# Mutating a minibinder against a glycoside hydrolase family protein

Target, a glycoside hydrolase family protein from Gammaproteobacteria: MANRKKLKQLIALHEGLKLTPYRCPSNKLTIGYGRNLEDNGILKSEADLMMANDIDAAEHELAANVPCYQSLCQVRKAVLIDMSYNMGWPTLSKFKRFFAALNDENYSEAAAEMLDSRWADQVKIRAVRLALMMDTGQWPEDL

Starting binder, 63 residues: MSESEREFEEYVLLLRLIIKRFPGERSGKRSVFIKKFERIAKLDLSEDFLRKFRKIRKELLRQ

A model of the two together, with the target as the first chain:
């Protein structure tokens, strides 16, 4: 087999690297080292890596911005991560009454605040599942 | 089963889990949580499915 390191360098030289989508000369949605997303998409292994990185980023941001984060049980941490993953920290940070309840360790009130939000209206059953997890501190039985 | 039937079954499953979490009406928490859950169900379910959901809710709360 050819020297894979040199081959990667050669392909990177010819294709360049773009970390945001662009249109190639054939008008195909493209990213990375010339990956045609329209025809090829991504592999499951690539999607899994992206999700792992996005979870880590969300958790890092929560740990930096939510004073009570480290004291939460694993399930309640997962609720915050899922919410931030979905809406982003800038949007989640606006949930003032939710975080006030969290800081008071009033998880029933925190769950109620989640369900009163515009976000809950948009994500529907996802919000109910997360609110139940927030209230109980337990993973859903159907997982 | 249709997509709407699958979604309805998820609502019923979650309703059962909520009622199991709060057996009886100790602090009013069950009533408040179910009320907020039903608001979301009204946004999402058809009128026919919402009627069935409410019937199941009544039956489960009597137990």
């Amino acid at each position: 087999m050819a020297n894979r390191k040199k081959l990667k360098q050669l392909i990177a030289l010819h294709e360049g690297l773009k970390l945001t989508p662009y249109r190639c000369p054939s008008n195909k949605l493209t990213i990375g080292y010339g990956r045609n997303l329209e025809d090829n998409g991504i592999l499951k292994s690539e999607a899994d890596l992206m999700m792992a990185n996005d979870i880590d980023a969300a958790e890092h941001e929560l740990a930096a911005n939510v004073p009570c984060y480290q004291s939460l049980c694993q399930v309640r941490k997962a609720v915050l991560i899922d919410m931030s993953y979905n809406m982003g920290w800038p949007t989640l940070s606006k949930f003032k009454r939710f975080f006030a309840a969290l800081n008071d360790e009033n998880y029933s009130e925190a769950a109620a605040e989640m369900l009163d939000s515009r976000w809950a209206d948009q994500v529907k059953i996802r919000a109910v599942r997360l609110a139940l997890m927030m209230d109980t501190g337990q993973w859903p039985e159907d997982l | 089963m249709s997509e709407s039937e699958r979604e309805f079954e998820e609502y019923v499953l979650l309703l059962r889990l909520i009622i199991k979490r709060f057996p009886g009406e100790r602090s009013g928490k069950r009533s408040v949580f179910i009320k907020k859950f039903e608001r979301i169900a009204k946004l999402d379910l058809s009128e026919d499915f919402l009627r069935k959901f409410r019937k199941i809710r009544k039956e489960l709360l009597r137990q």

The site is largely helical. Target residues L115, I125, V128, A131 and L132 form a hydrophobic patch, bordered by the charges of D121, K124, R129, D135 and, in a loop, E141 and D142. The binder covers it with helix 1 and helix 2.

All structures and changes in binding described here are computed, not measured. Each mutant is compared with the reference, the best design so far, which is initially the starting binder.

## 1. Y11K/R39G

Up, down, or flat: binding after Y11K/R39G?

Prediction: Far down. In the reference, binder Y11 on helix 1 rests against target I125, while R39 on helix 2 forms a salt bridge with target D121 and a hydrogen bond to the L115 backbone. The mutant has no reliable docked position. Lysine puts charge beside a hydrophobic residue and glycine can weaken a helix, so either could be responsible.

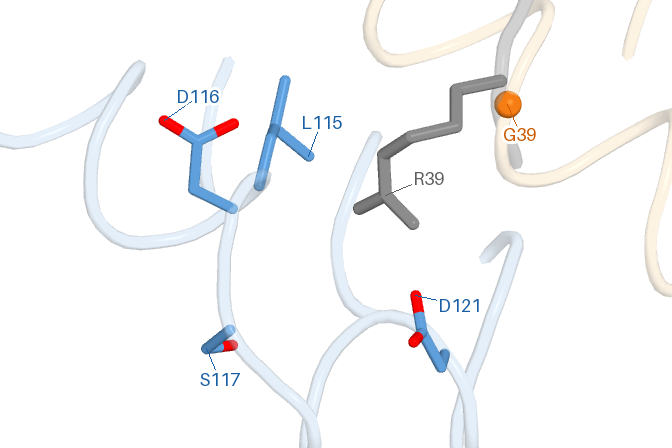
R39G near target L115 and D121, with the mutant laid onto the reference pose, the old side chain gray, the new residue orange and the target blue. These views use one predicted model apiece and draw its polar contacts as dashes; the text counts only contacts that most of the models share.

## 2. I40S

In the computational model, does I40S tighten or loosen the complex?

Prediction: It loosens the complex greatly. Binder I40, on helix 2, lies against target L115, K124 and V128. With serine there, the model cannot settle on a binding mode, which suggests that this version of the interface depends on the nonpolar bulk of isoleucine.

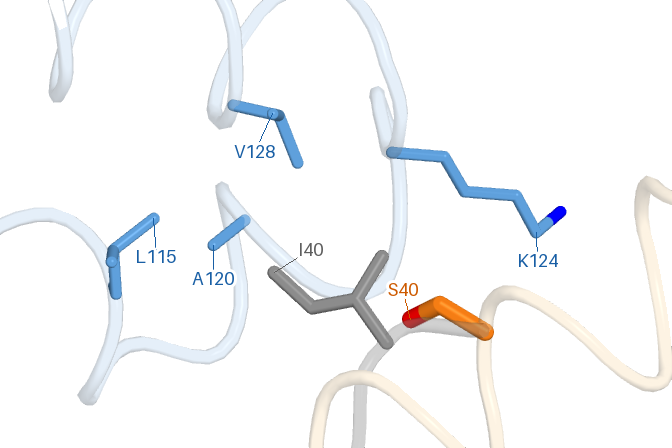
I40S beside target L115, K124 and V128.

## 3. Y11L

Is the Y11L mutant expected to bind the target worse?

Prediction: Yes, far worse. Leucine is hydrophobic and might seem a suitable partner for target I125, which the tyrosine touches, yet the binder can no longer be placed with confidence. Hydrophobicity alone appears insufficient here.

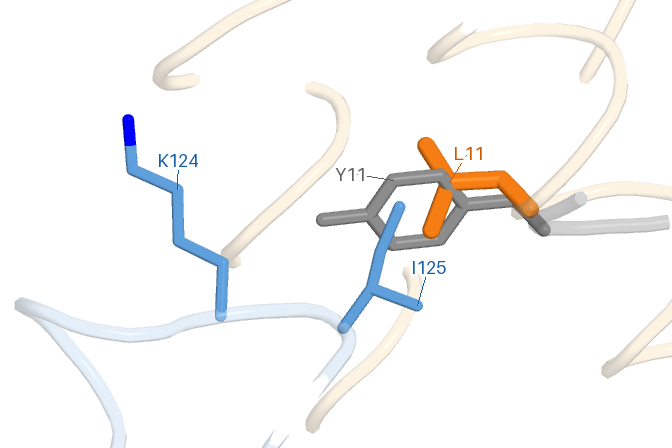
Y11L beside target K124 and I125.

## 4. F37Q

What does F37Q do to predicted affinity for the target?

Prediction: It reduces it sharply. The ring of binder F37, on helix 2, covers target V128, and no convincing complex emerges with glutamine. A polar amide is probably costly to bury against valine, whose side chain offers no hydrogen bonds.

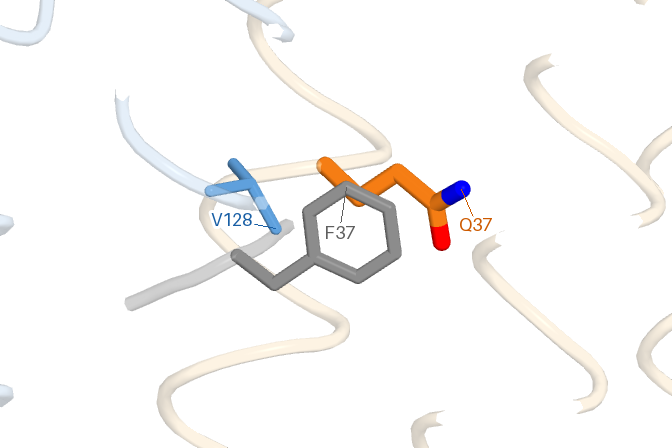
F37Q beside target V128.

## 5. L14S/R39H

Can L14S/R39H be regarded as beneficial for engaging the target?

Prediction: No, it is highly detrimental. Binder L14, on helix 1, meets target I125 and V128, and R39 pairs with target D121. The mutant's placement is uncertain. Serine offers little nonpolar surface, and histidine is shorter than arginine and mostly uncharged, but their effects cannot be separated.

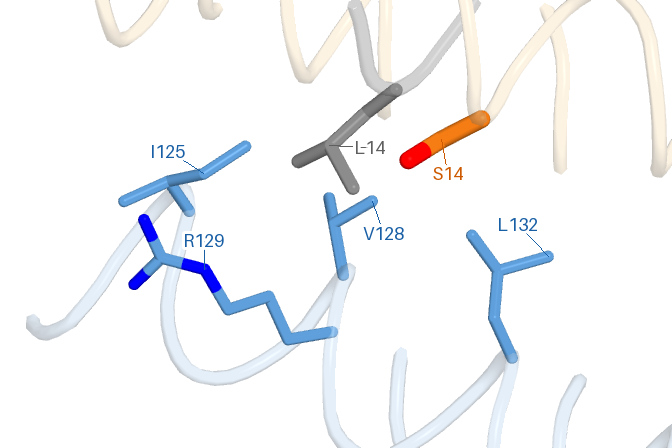
L14S among target I125, V128, R129 and L132.

## 6. L13F

Does modelled binding go up, go down or stay flat after L13F?

Prediction: It stays about flat. Binder L13, on helix 1, only grazes target D142, whereas phenylalanine lies against both E141 and D142. A larger hydrophobic surface seems to earn little against these acidic loop residues, and leucine stays.

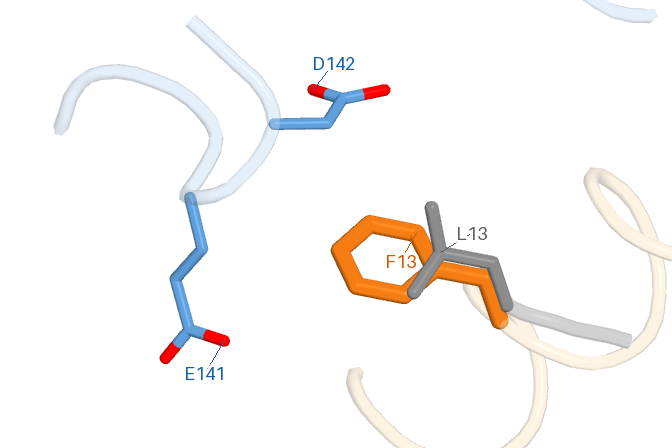
L13F beside target E141 and D142.

## 7. I18K

Does I18K tighten or loosen the modelled complex?

Prediction: It loosens it severely. Binder I18, on helix 1, sits against target L132, and the lysine mutant finds no dependable fit. The likely cost is bringing a charge onto the hydrophobic patch.

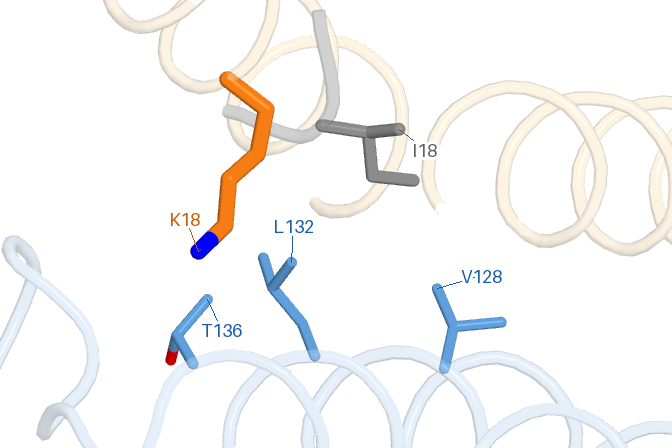
I18K near target V128, L132 and T136, with the mutant laid onto the reference pose.

## 8. Y11F

Will the Y11F mutant bind worse in the model?

Prediction: Yes, worse. Phenylalanine keeps the contact with target I125 and does less harm than leucine, suggesting that an aromatic ring helps at binder position 11. The contacts do not explain why the tyrosine hydroxyl matters too. The starting binder remains the reference.

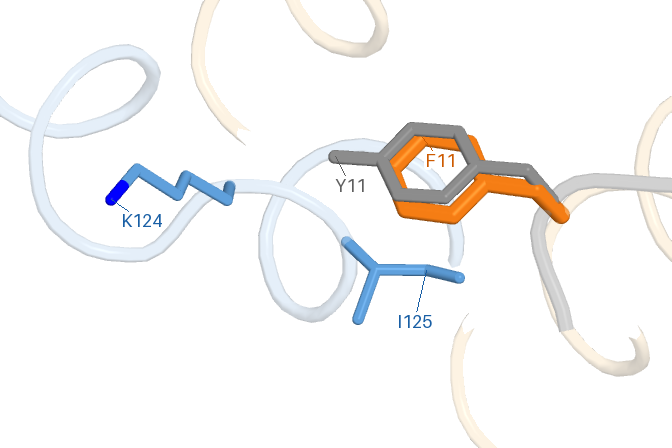
Y11F beside target K124 and I125.

## 9. K29R

A basic question: what does K29R do to computed affinity?

Prediction: It raises it. Binder K29, on helix 2, touches target S108 and hydrogen-bonds to it. Arginine stays against S108 but trades that bond for a salt bridge with target D135, which its longer, broader side chain probably reaches more easily. K29R joins the reference.

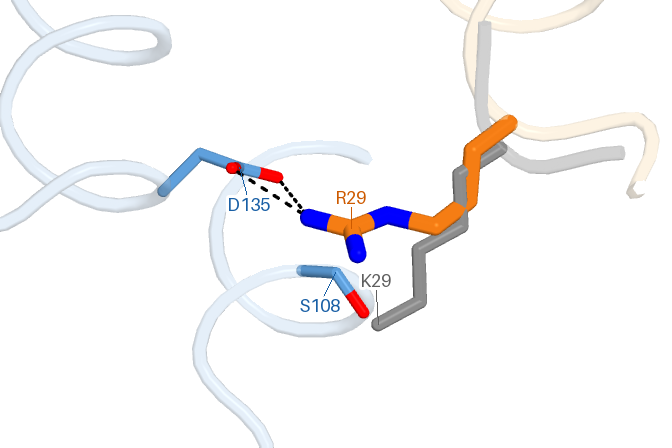
K29R beside target S108 and D135.

## 10. I40T/L43E

Is I40T/L43E beneficial for engagement of the target?

Prediction: No, it is strongly detrimental. On binder helix 2, T40 keeps isoleucine's contact with target K124 but loses V128. E43 forms a salt bridge with K124, where leucine touched target D121. Binder L14 also leaves V128, R39 loses its backbone hydrogen bond, and K36 switches from target D116 to D121. The new charge pairs apparently fail to make up for the lost packing, though neither mutation is isolated.

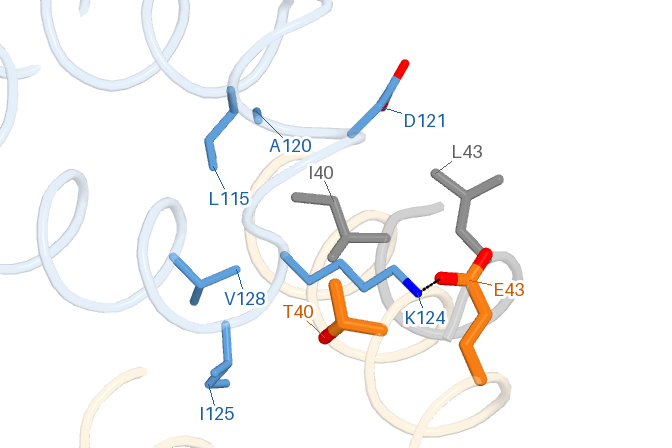
I40T/L43E near target D121, K124 and V128.

## 11. F33T/F37N

Up, down, or flat: where does binding go with F33T/F37N?

Prediction: Steeply down. On helix 2 of the reference, F33 covers target L115, A131 and L132, and F37 covers V128. Replacing both rings with small polar groups leaves no trustworthy pose, plausibly because much of the hydrophobic patch lacks a partner.

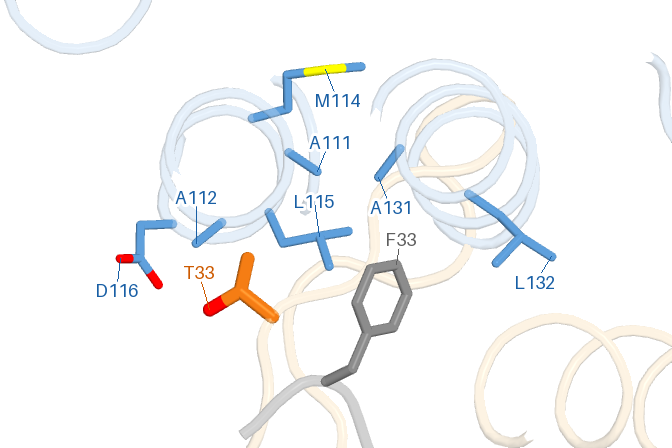
F33T near target L115, A131 and L132, with the mutant laid onto the reference pose.

## 12. F33H

In the model, is the complex tighter or looser with F33H?

Prediction: Much looser. Binder H33 leaves target L115, A131 and L132 for S108 and A112, and hydrogen-bonds to S108. That polar contact seems a poor exchange for the hydrophobic packing of phenylalanine.

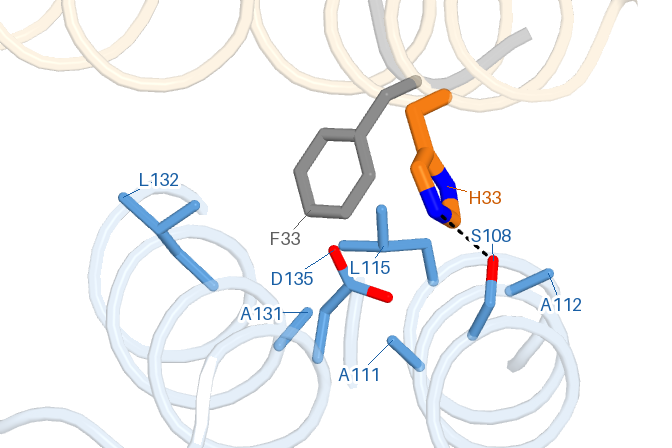
F33H among target S108, A112, L115, A131 and L132.

## 13. F33A/L43I

Is F33A/L43I expected to make the binder bind worse?

Prediction: Yes, much worse. Alanine removes the ring that meets target L115, A131 and L132, while isoleucine reshapes the side chain next to target D121. No well-defined complex results. The other mutants at position 33 make F33A the likelier cause, but L43I may contribute.

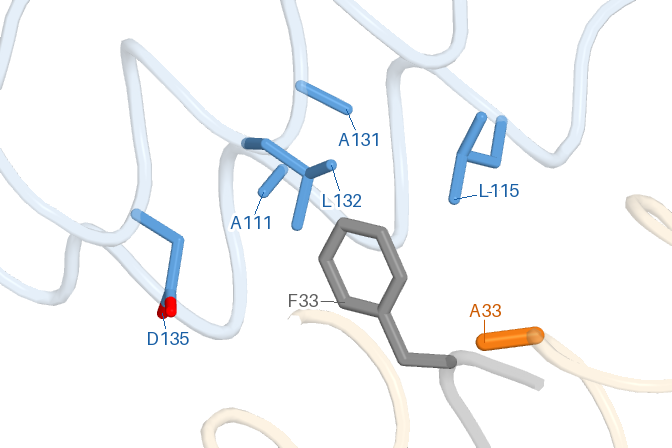
F33A among target L115, A131 and L132.

## 14. F37L/I40S

What does F37L/I40S do to modelled affinity?

Prediction: It raises it. Binder L37 keeps the contact with target V128 and adds I125, while S40 touches K124 and gives up V128. Nearby, binder R21 replaces I18 against target L132, R29 gains a hydrogen bond to target S108, and K36 leaves target D116 and takes over the L115 backbone bond from R39.

I40S alone is very harmful in the starting binder, so context matters. The two smaller side chains may let helix 2 settle differently, but F37L is not tested alone, and K29R is now present too. Both mutations are carried forward.

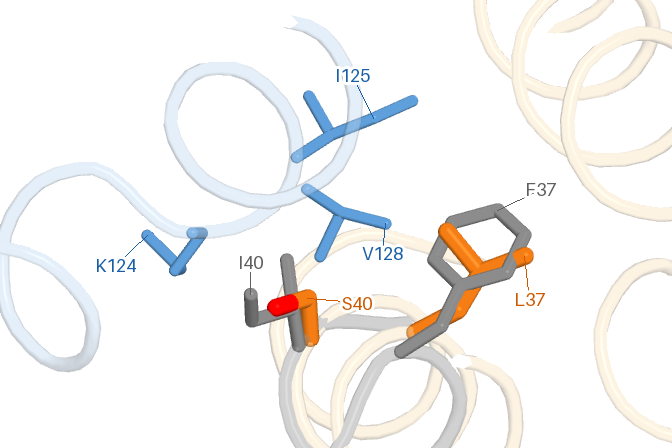
F37L/I40S near target K124, I125 and V128, with the old binder laid onto the new pose.

## 15. F33H

Can F33H be regarded as beneficial in this reference?

Prediction: No, it is detrimental, though less so than before. This time binder H33 stays on target A131 and L132 and hydrogen-bonds to D135, but it again loses L115. Binder R21 also loses its contact with L132 and its salt bridge with D135, although I18 returns to L132. The site still appears to prefer a nonpolar ring, and F33 stays.

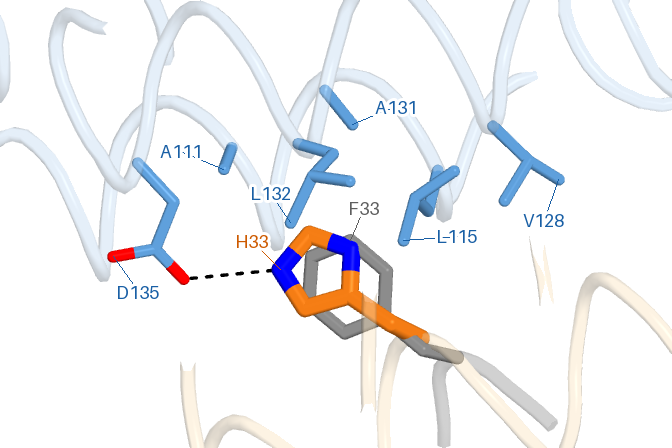
F33H among target L115, A131, L132 and D135.

## 16. L17E

Up, down, or flat: predicted binding after L17E?

Prediction: Up. Binder L17, on helix 1, touches target E141. Glutamate keeps that contact and also reaches target L132, but it brings like charges together, and binder R29 loses its hydrogen bond to target S108. The added packing may help, yet the contacts do not fully explain the gain. L17E enters the reference.

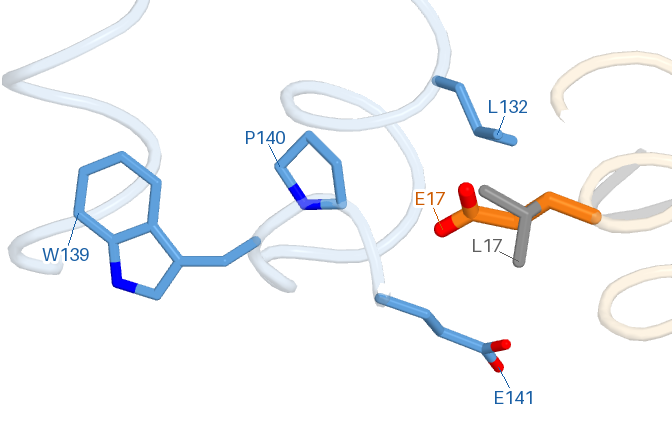
L17E near target L132, W139, P140 and E141.

## 17. K20R/R39K

Does K20R/R39K tighten or loosen the computed complex?

Prediction: Neither, to any clear degree. Binder position 20, on helix 1, keeps its salt bridge with target E141 while losing its packing there, and position 39 keeps its bridge with target D121. Binder R21 gains a hydrogen bond to the backbone of target W139. Preserving both charges seems to be enough, and the reference is unchanged.

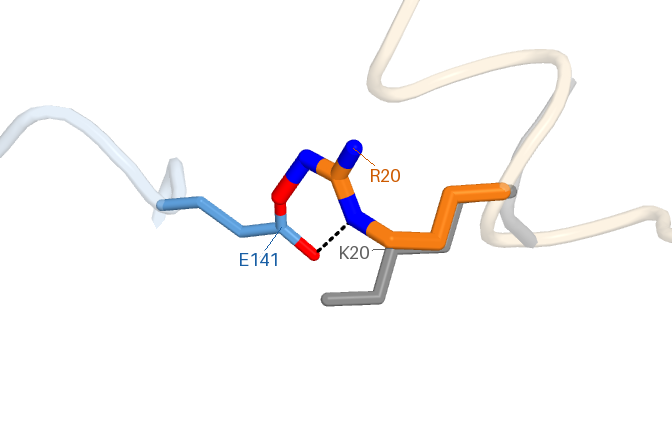
K20R beside target E141.

## 18. K20R

Is K20R on its own expected to bind worse?

Prediction: No, about equally. Arginine again pairs with target E141 as lysine does, while binder R21 trades its contact with target L132 for the W139 backbone bond. Together with the previous mutant, this implies that R39K also has little effect. K20 stays.

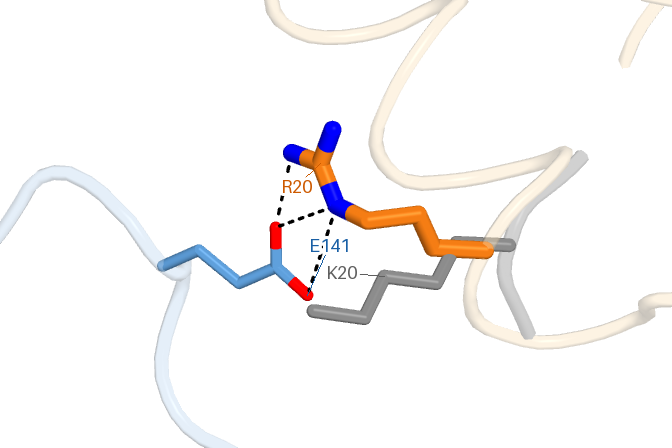
The single mutation K20R beside target E141.

## What this target wants from a binder

The best design carries L17E/K29R/F37L/I40S and is predicted to bind far better than the start, with a confidently modelled interface.

Final binder: MSESEREFEEYVLLLREIIKRFPGERSGRRSVFIKKLERSAKLDLSEDFLRKFRKIRKELLRQ

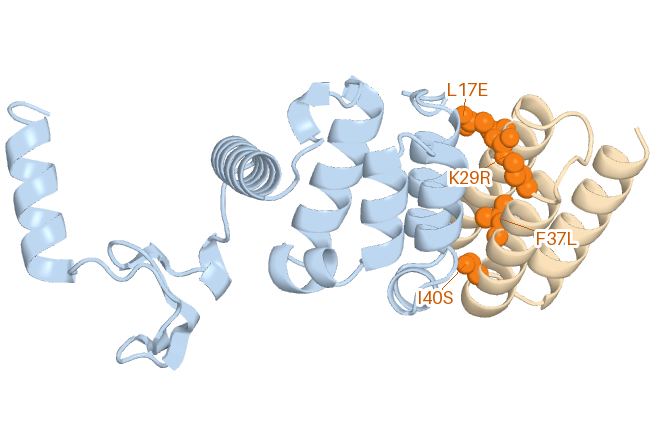
The whole final complex, with the target pale blue, the binder pale orange and the side chains that differ from the start as orange spheres.

The predictions favor a hydrophobic center: phenylalanine at binder position 33 over target L115, A131 and L132, tyrosine at 11 against I125, and nonpolar side chains at 14 and 37 around V128. Serine at 40 is favored only alongside L37, in a binder that already has R29.

Around that center they favor arginine at binder position 29 for target D135. Either lysine or arginine serves at 20 and 39, facing target E141 and D121. Glutamate at 17 is preferred to leucine despite its acidic neighbor.

They disfavor lysine at binder position 18, small or polar replacements at 33 and 37, and every replacement tried for Y11. In these models, a new hydrogen bond or salt bridge does not reliably pay for lost hydrophobic packing.